The target was a putative gamma-glutamylcyclotransferase.

Target sequence: MEPHTVFVYGTLMPGERNAHVAAQGGVFRAAPATLGGFRLLHLAPEGYPGIVRGRPEDRVRGYALTYEASAWAQARPWLDALEGVDEVPPLYTRERVRLTLGTGAECAAWTYVYARLDRLAGPGVRELPGGDWRAVRGRARRGPDER

Starting minibinder sequence: NSYEIEVPDDDNYMVIAYDDDDGSEYFVRVPKDSSKEDFEILEKILKMFEKGLIDGDELFKLLTALMSQ

Backbone model:
Amino acid sequence: MEPHTVFVYGTLMPGERNAHVAAQGGVFRAAPATLGGFRLLHLAPEGYPGIVRGRPEDRVRGYALTYEASAWAQARPWLDALEGVDEVPPLYTRERVRLTLGTGAECAAWTYVYARLDRLAGPGVRELPGGDWRAVRGRARRGPDER
Amino acid sequence: NSYEIEVPDDDNYMVIAYDDDDGSEYFVRVPKDSSKEDFEILEKILKMFEKGLIDGDELFKLLTALMSQ
């Protein structure tokens, strides 16, 4: 069974600048969640985060967005487009993961994993200790297109 | 429990409902040209949620059904 839940950890989170993209498919629930085994990176000057696989103790804080099946089918193309899944090379890849919800329950979900490894070797890449985009968002550099 | 209504663009409302029990938030995009009947049903669902007469799972199911028409 394919999950209808996606884990978001950056600009797609409730209240963030791309949150409206998540609503393109219809109704969804957003609940706090944690993803283990991944590292959260910040990319300057782009001003957005990415995750990559890390050690088992690494954790990323974010939200589980849960849809009904038809709403997920509508939302997924918009999310994939935002995340550049079909770019060559892909900007992010959509991957299956398991989350821990704020309740302690686990669930299967999709997430977007940063895919341009050559960019990660370049300048302006920082790992965000604590795995929490919001803890450091106020220090992100702002480009001309970022408001 | 509570809810708010935002206007994200010229064609839509965005309703955001907040579940005080577990911190979940529920998002529904509602076209401004929706029928009067749909707006009346939406309001009733949201008021029941606000009063605690339905929980977040029930809210999610009812909103999904309303917007699937």

Every structure and outcome here reflects a prediction model's view of the interface, not a laboratory measurement.

Round 1 made the substitution Phe27→Met in the binder's third strand. Phe27 had packed against target Pro14, Phe28 and Ala30 and formed a backbone hydrogen bond with Phe28. Afterward, the binder showed a large predicted loss in affinity relative to the parent sequence, the best design so far, which only an improvement could replace. No reliable pose emerged, suggesting that a flexible chain could not stand in for the flat ring.

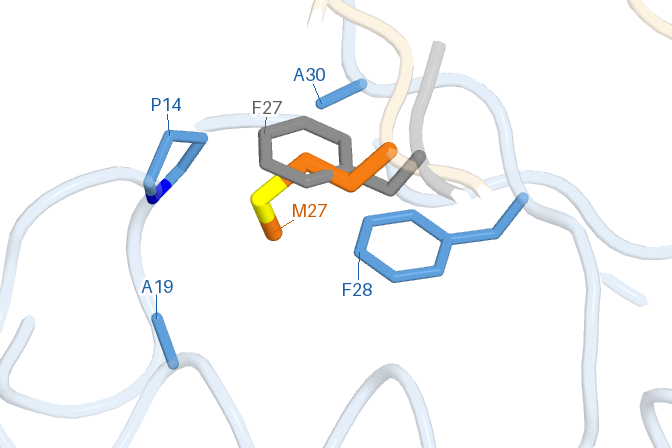
Phe27→Met is shown with the old side chain gray, the new one orange, and target Pro14, Phe28 and Ala30 blue. In every panel, a dashed line is a polar contact in that particular model; the text goes by what most predictions agree on, which may be fewer bonds.

Round 2 combined Phe27→Lys, Arg29→Gly and Phe60→Arg. Along the strand from Phe27, binder Arg29 had grazed target Ala23 and Gln24, while Phe60, in the binder's second helix, had rested against target Val27, Phe28 and Tyr67. Together, the substitutions severely compromised predicted affinity. The binder could not be placed confidently, plausibly because charges now faced largely nonpolar surfaces.

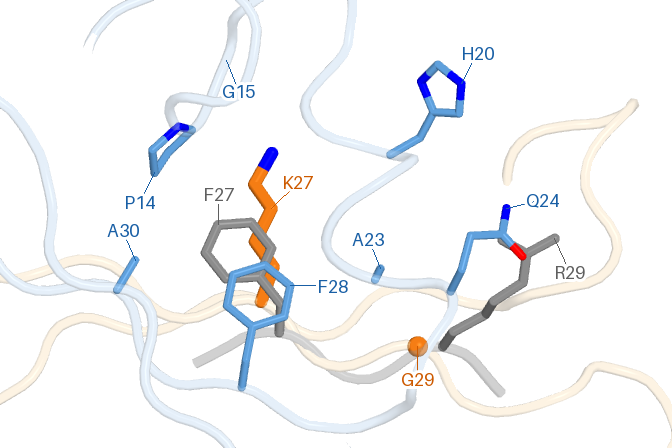
Phe27→Lys and Arg29→Gly appear with target Pro14, Ala23, Gln24 and Phe28.

Round 3 tried Tyr26→Met, Arg29→Met and Leu63→Ala, at positions that had touched target Arg29, Ala23 and Gln24 (lightly), and Val27, respectively. Relative to the parent sequence, the variant was predicted to bind worse. The pose shifted: binder Met29 met target Pro14 and took over the backbone bond to target Phe28, binder Glu25 lost its bond to target Ala30, and Ala63 scarcely reached target Val27. The strand pairing had apparently slipped.

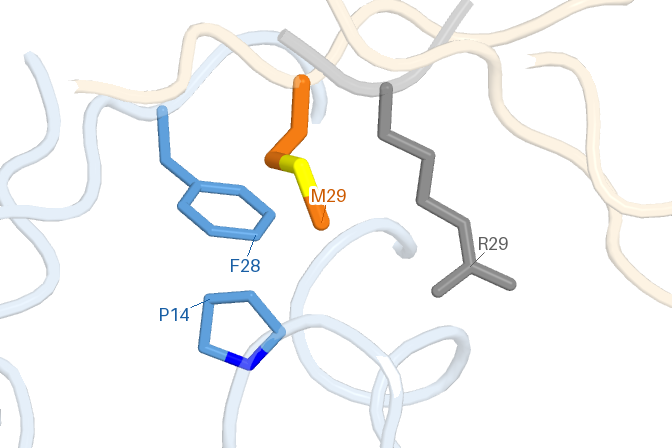
Arg29→Met is drawn with target Pro14 and Phe28.

Round 4 made Ser24→Glu, where the third-strand serine had lain against target Arg29. Next to the parent sequence, the variant bound far worse in the prediction. Despite the prospect of a salt bridge, no dependable pose formed, perhaps because the site lacked room.

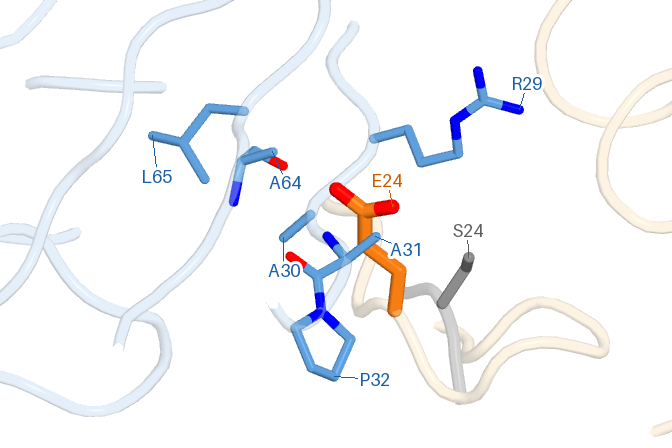
Ser24→Glu appears with target Arg29, Ala30 and Ala31.

Round 5 brought Tyr26→Phe, Phe27→Leu and Arg29→Leu to the stretch that had contacted target Arg29, Pro14, Phe28 and Ala30 and brushed Ala23 and Gln24. After these substitutions, the binder showed a loss in computed affinity. Its placement was uncertain; losing the ring at position 27 may have contributed, as in round 1.

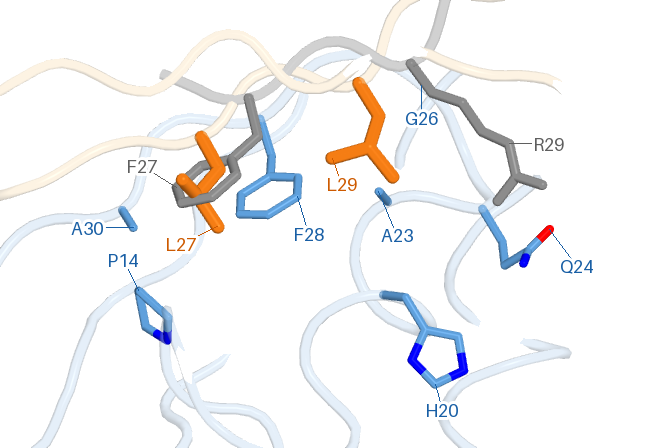
Phe27→Leu and Arg29→Leu are shown with target Pro14, Ala23, Gln24 and Phe28.

Round 6 combined Glu25→Val, Asp57→Glu and Phe60→Val. Glu25 had paired backbones with target Ala30, Asp57 had formed a salt bridge with target Arg29, and Phe60 had covered target Val27, Phe28 and Tyr67. Introduced together, they badly compromised modelled affinity. No convincing complex remained, possibly because valine could not fill the ring's space.

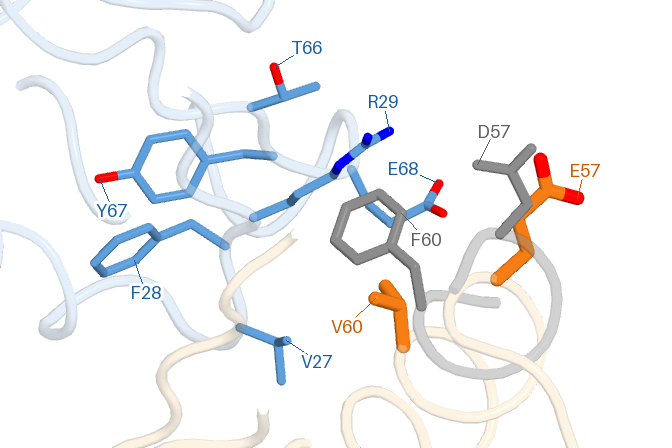
Phe60→Val and Asp57→Glu appear with target Val27, Arg29 and Tyr67.

Round 7 tried Gly23→Ala, Glu25→Asn and Tyr26→Phe. Gly23 had skimmed target Ala30 and Pro32, near Glu25's backbone bond and Tyr26's contact with target Arg29. Relative to the parent sequence, weaker binding was predicted. Both replacements at 25 and 26 kept those interactions, the new alanine packed against target Pro32, and binder Arg29 settled onto target Ala23 and Gln24. The contacts did not explain the loss.

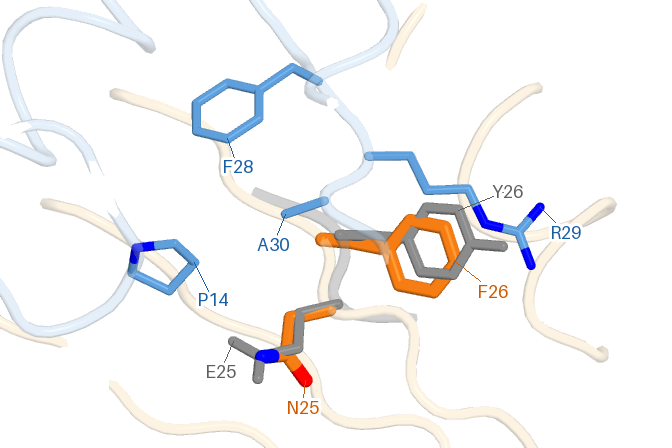
Glu25→Asn and Tyr26→Phe are drawn with target Arg29 and Ala30.

Round 8 made Tyr26→Trp, changing the ring that lay against target Arg29. Next to the parent sequence, this variant was expected to bind far worse. It found no clear pose, so the larger indole may not have fitted.

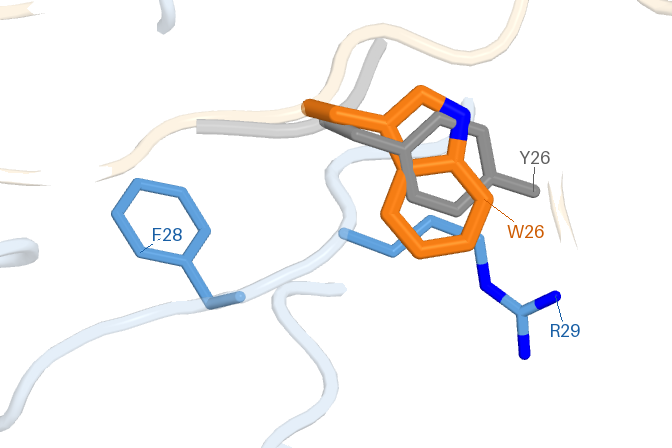
Tyr26→Trp appears with target Phe28 and Arg29.

Round 9 made Asp57→Lys, replacing the second helix's salt-bridge partner for target Arg29. Afterward, the binder showed a predicted loss in affinity. The pose became uncertain, plausibly because attraction had turned into repulsion.

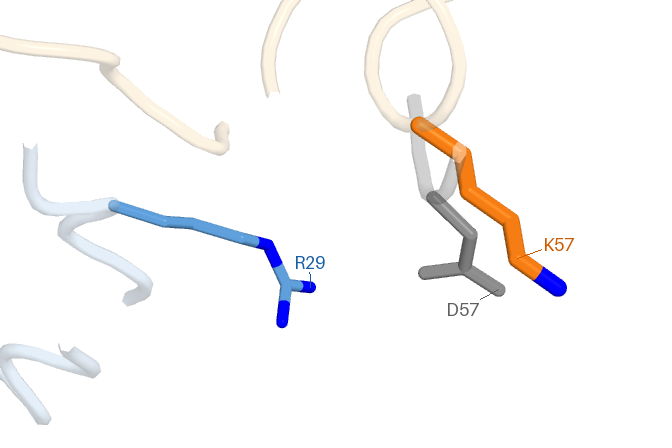
Asp57→Lys is shown with target Arg29.

Round 10 tried Glu25→Arg at the residue whose backbone bonded to target Ala30. Introduced into the binder, it sharply reduced computed affinity. No reliable pose remained. A backbone bond needs no particular side chain, so that contact alone did not explain the result.

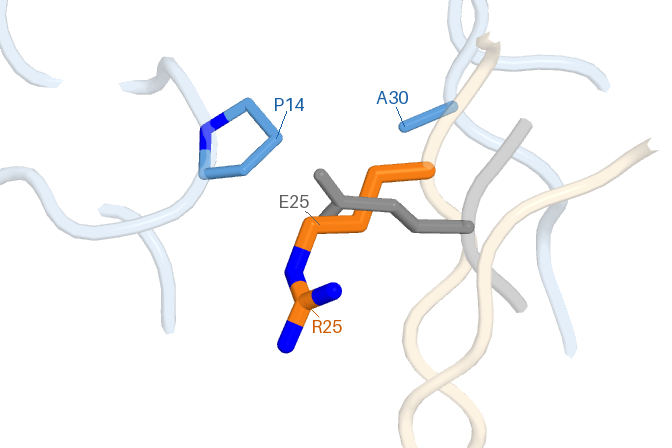
Glu25→Arg appears with target Pro14 and Ala30.

Round 11 combined Val28→Ile, Leu63→Phe and Met67→Ile, all at binder positions surrounding target Val27. Relative to the parent sequence, the variant was predicted to bind much worse. It lacked a credible pose although every replacement was hydrophobic, suggesting that this pocket's shape mattered.

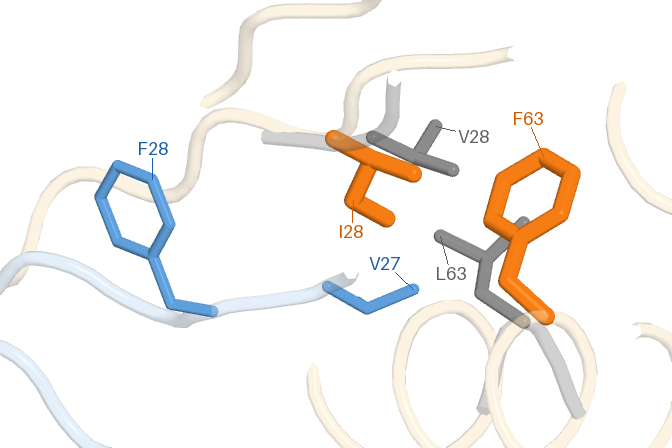
Val28→Ile and Leu63→Phe are drawn with target Val27 and Phe28.

Round 12 placed Asp57→Ile, Phe60→Ile and Leu63→Met in the second helix, which had bridged to target Arg29 and covered target Val27, Phe28 and Tyr67. Next to the parent sequence, the modelled variant bound far worse. Its position was unresolved, and removing both the salt bridge and the ring was a likely cause.

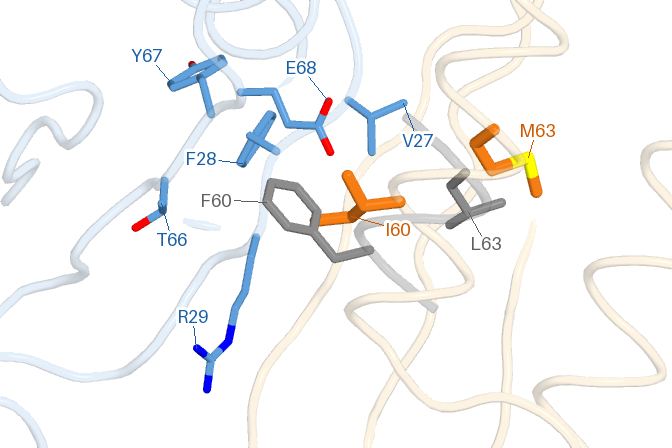
Phe60→Ile and Leu63→Met appear with target Val27, Phe28 and Tyr67.

Round 13 made Arg29→Leu alone, where the binder's arginine had lightly touched target Ala23 and Gln24. After this substitution, predicted affinity fell steeply. No trustworthy pose emerged, and such marginal contacts offered little explanation.

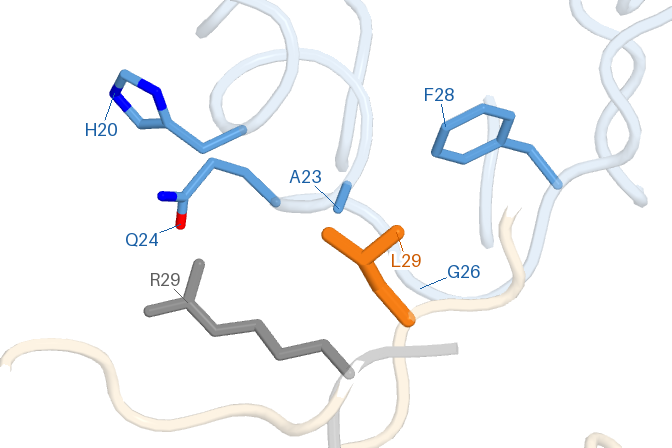
Arg29→Leu is shown with target His20, Ala23 and Gln24.

Round 14 tried Thr64→Asn in the second helix, where threonine had leaned on target Glu68. Introduced into the binder, it greatly improved predicted affinity, and the variant became the parent sequence. Asn64 kept that contact and also reached target Val27, while binder Arg29 packed against target Ala23 and Gln24. The amide's longer reach may have helped enclose Val27 while remaining polar beside the glutamate.

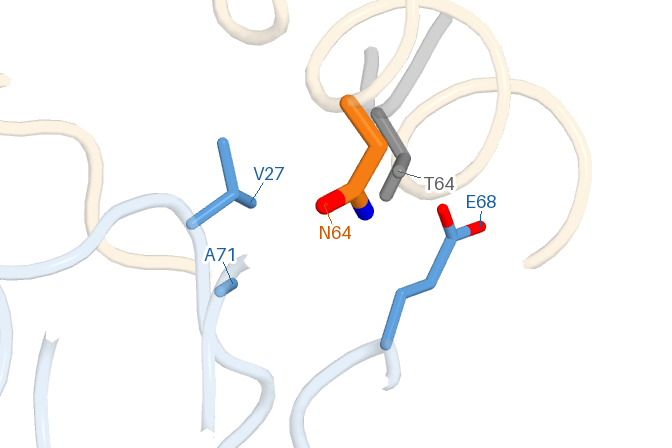
Thr64→Asn appears with target Val27, Glu68 and Ala71.

Round 15 combined Tyr26→Ser, Phe60→Tyr and Leu63→Val. Tyr26 had touched target Arg29 and Leu63 target Val27, while Phe60 now spanned both of those plus target Phe28, Tyr67 and Glu68. Relative to the new parent sequence, far weaker binding was predicted. No pose was convincing; the smaller side chains may have left gaps, or the added hydroxyl may have crowded the site.

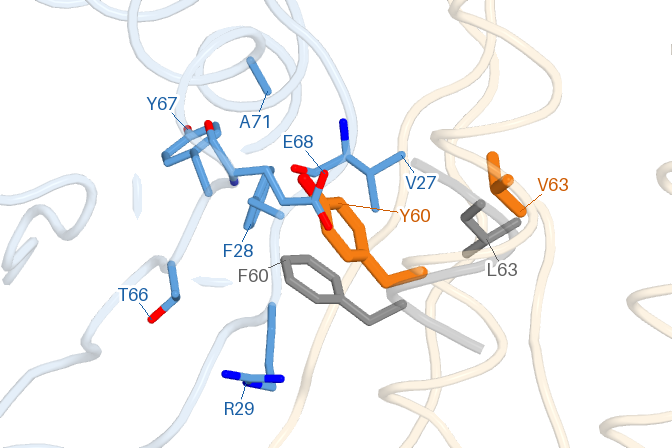
Phe60→Tyr and Leu63→Val are drawn with target Val27, Tyr67 and Glu68.

Round 16 tried Glu25→Trp, Phe27→Ile and Asn64→Tyr. Glu25 had bonded to target Ala30, Phe27 had engaged target Pro14 and Phe28, and Asn64 target Val27 and Glu68. Next to the parent sequence, the variant was expected to bind worse. Both backbone bonds survived, Tyr64 kept its neighbours, and Trp25 reached target Pro14 and Tyr63. However, Ile27 missed Pro14, binder Phe60 left target Arg29 and Tyr67, and binder Met14 left target Ala23. Those losses probably outweighed the new packing.

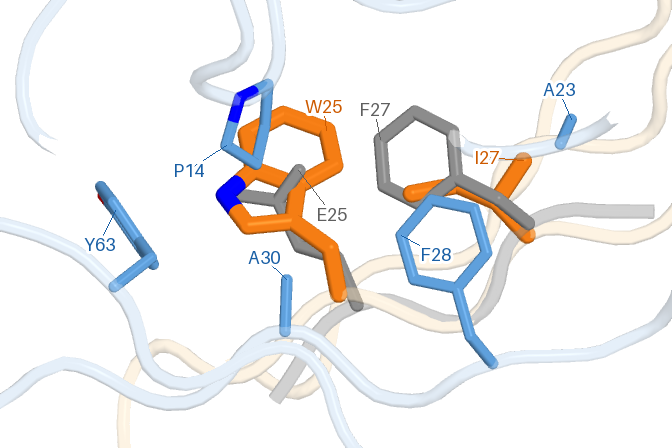
Phe27→Ile and Glu25→Trp appear with target Pro14, Phe28, Ala30 and Tyr63.

Round 17 repeated Ser24→Glu beside target Arg29, now with binder Asn64 present. Afterward, the binder showed a large loss in computed affinity. It again had no settled pose, consistent with a cramped site.

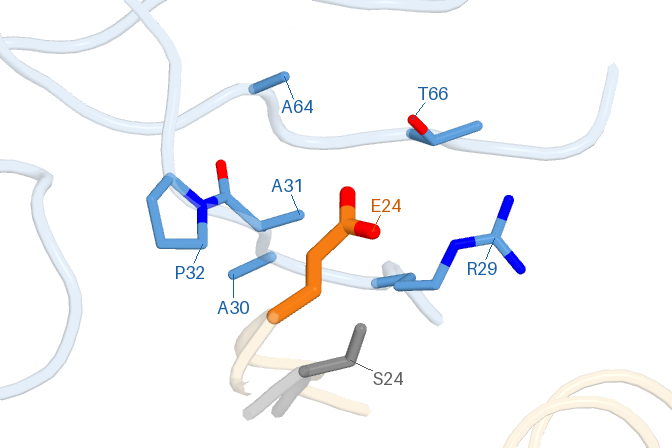
Ser24→Glu is shown with target Arg29, Ala31 and Pro32.

Round 18 combined Pro8→Leu, Val28→Leu and Arg29→Ile. Pro8, in the first strand, had grazed target His20, Val28 had packed against target Val27, and binder Arg29 against target Ala23 and Gln24. Introduced together, they improved predicted affinity, and all three joined the parent sequence. Leu8 now packed against His20, while Leu28 and Ile29 kept their predecessors' partners. Fuller nonpolar packing may have helped, but no single substitution could be credited.

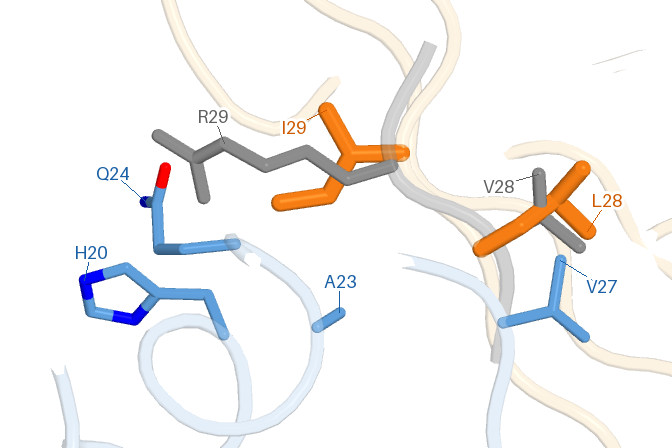
Arg29→Ile and Val28→Leu appear with target His20, Ala23, Gln24 and Val27.

Round 19 made Glu25→His at the backbone partner of target Ala30. Relative to the parent sequence, the variant was predicted to bind far worse. The pose shifted, leaving His25 only brushing the target and passing the Ala30 bond to binder Phe27. Binder Tyr13 replaced Leu8 and Met14 against target His20, and Ser24 lost target Arg29. Glutamate may have indirectly favored the original arrangement.

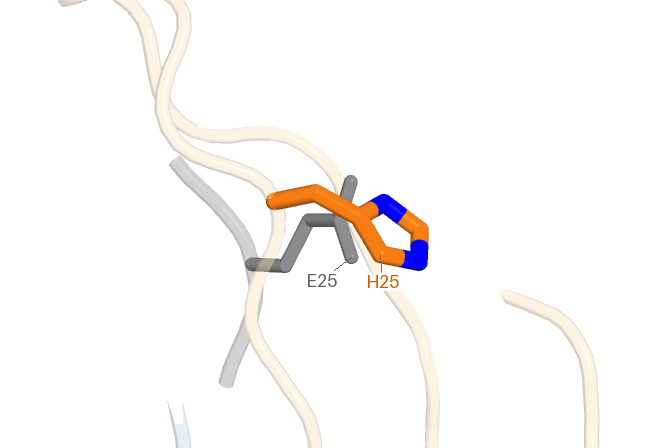
Glu25→His is shown with no target residue close enough to draw.

The best design overall came from round 18 and carried Pro8→Leu, Val28→Leu, Arg29→Ile and Thr64→Asn. It was predicted to bind far better than the start, with a confidently modelled interface.

Final sequence: NSYEIEVLDDDNYMVIAYDDDDGSEYFLIVPKDSSKEDFEILEKILKMFEKGLIDGDELFKLLNALMSQ

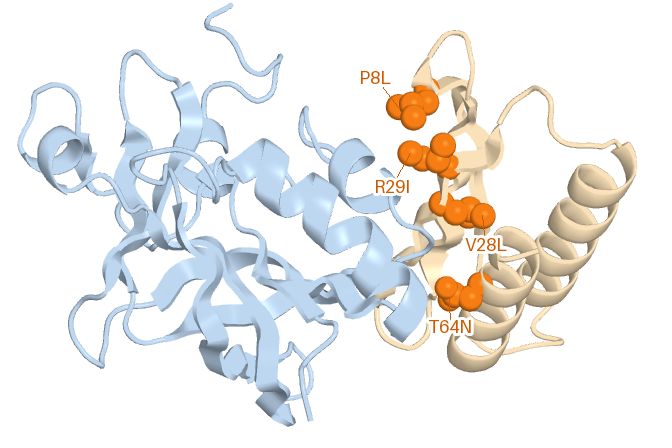
The whole complex shows the target in pale blue, the binder in pale orange, and side chains that differ from the start as orange spheres.

The predictions favored a binder strand paired with the target's, with Glu25 and Phe27 making backbone bonds to target Ala30 and Phe28. They preferred phenylalanine at binder positions 27 and 60, and a fitted pocket around target Val27 made of hydrophobic Leu28, Phe60, Leu63 and Met67 with polar Asn64, the only substitution to help in isolation. Around target Arg29, they favored the binder's small Ser24, aromatic Tyr26 and acidic Asp57. Nonpolar binder Leu8, Met14 and Ile29 covered the target helix at His20, Ala23 and Gln24.

As single substitutions in the binder, the predictions disfavored glutamate at 24, arginine or histidine at 25, tryptophan at 26, methionine at 27, lysine at 57 and leucine at 29, where being hydrophobic was evidently not enough. Every variant that replaced binder Glu25, Tyr26, Phe27, Asp57, Phe60 or Leu63 was predicted to bind worse, although the last two were changed only alongside other positions.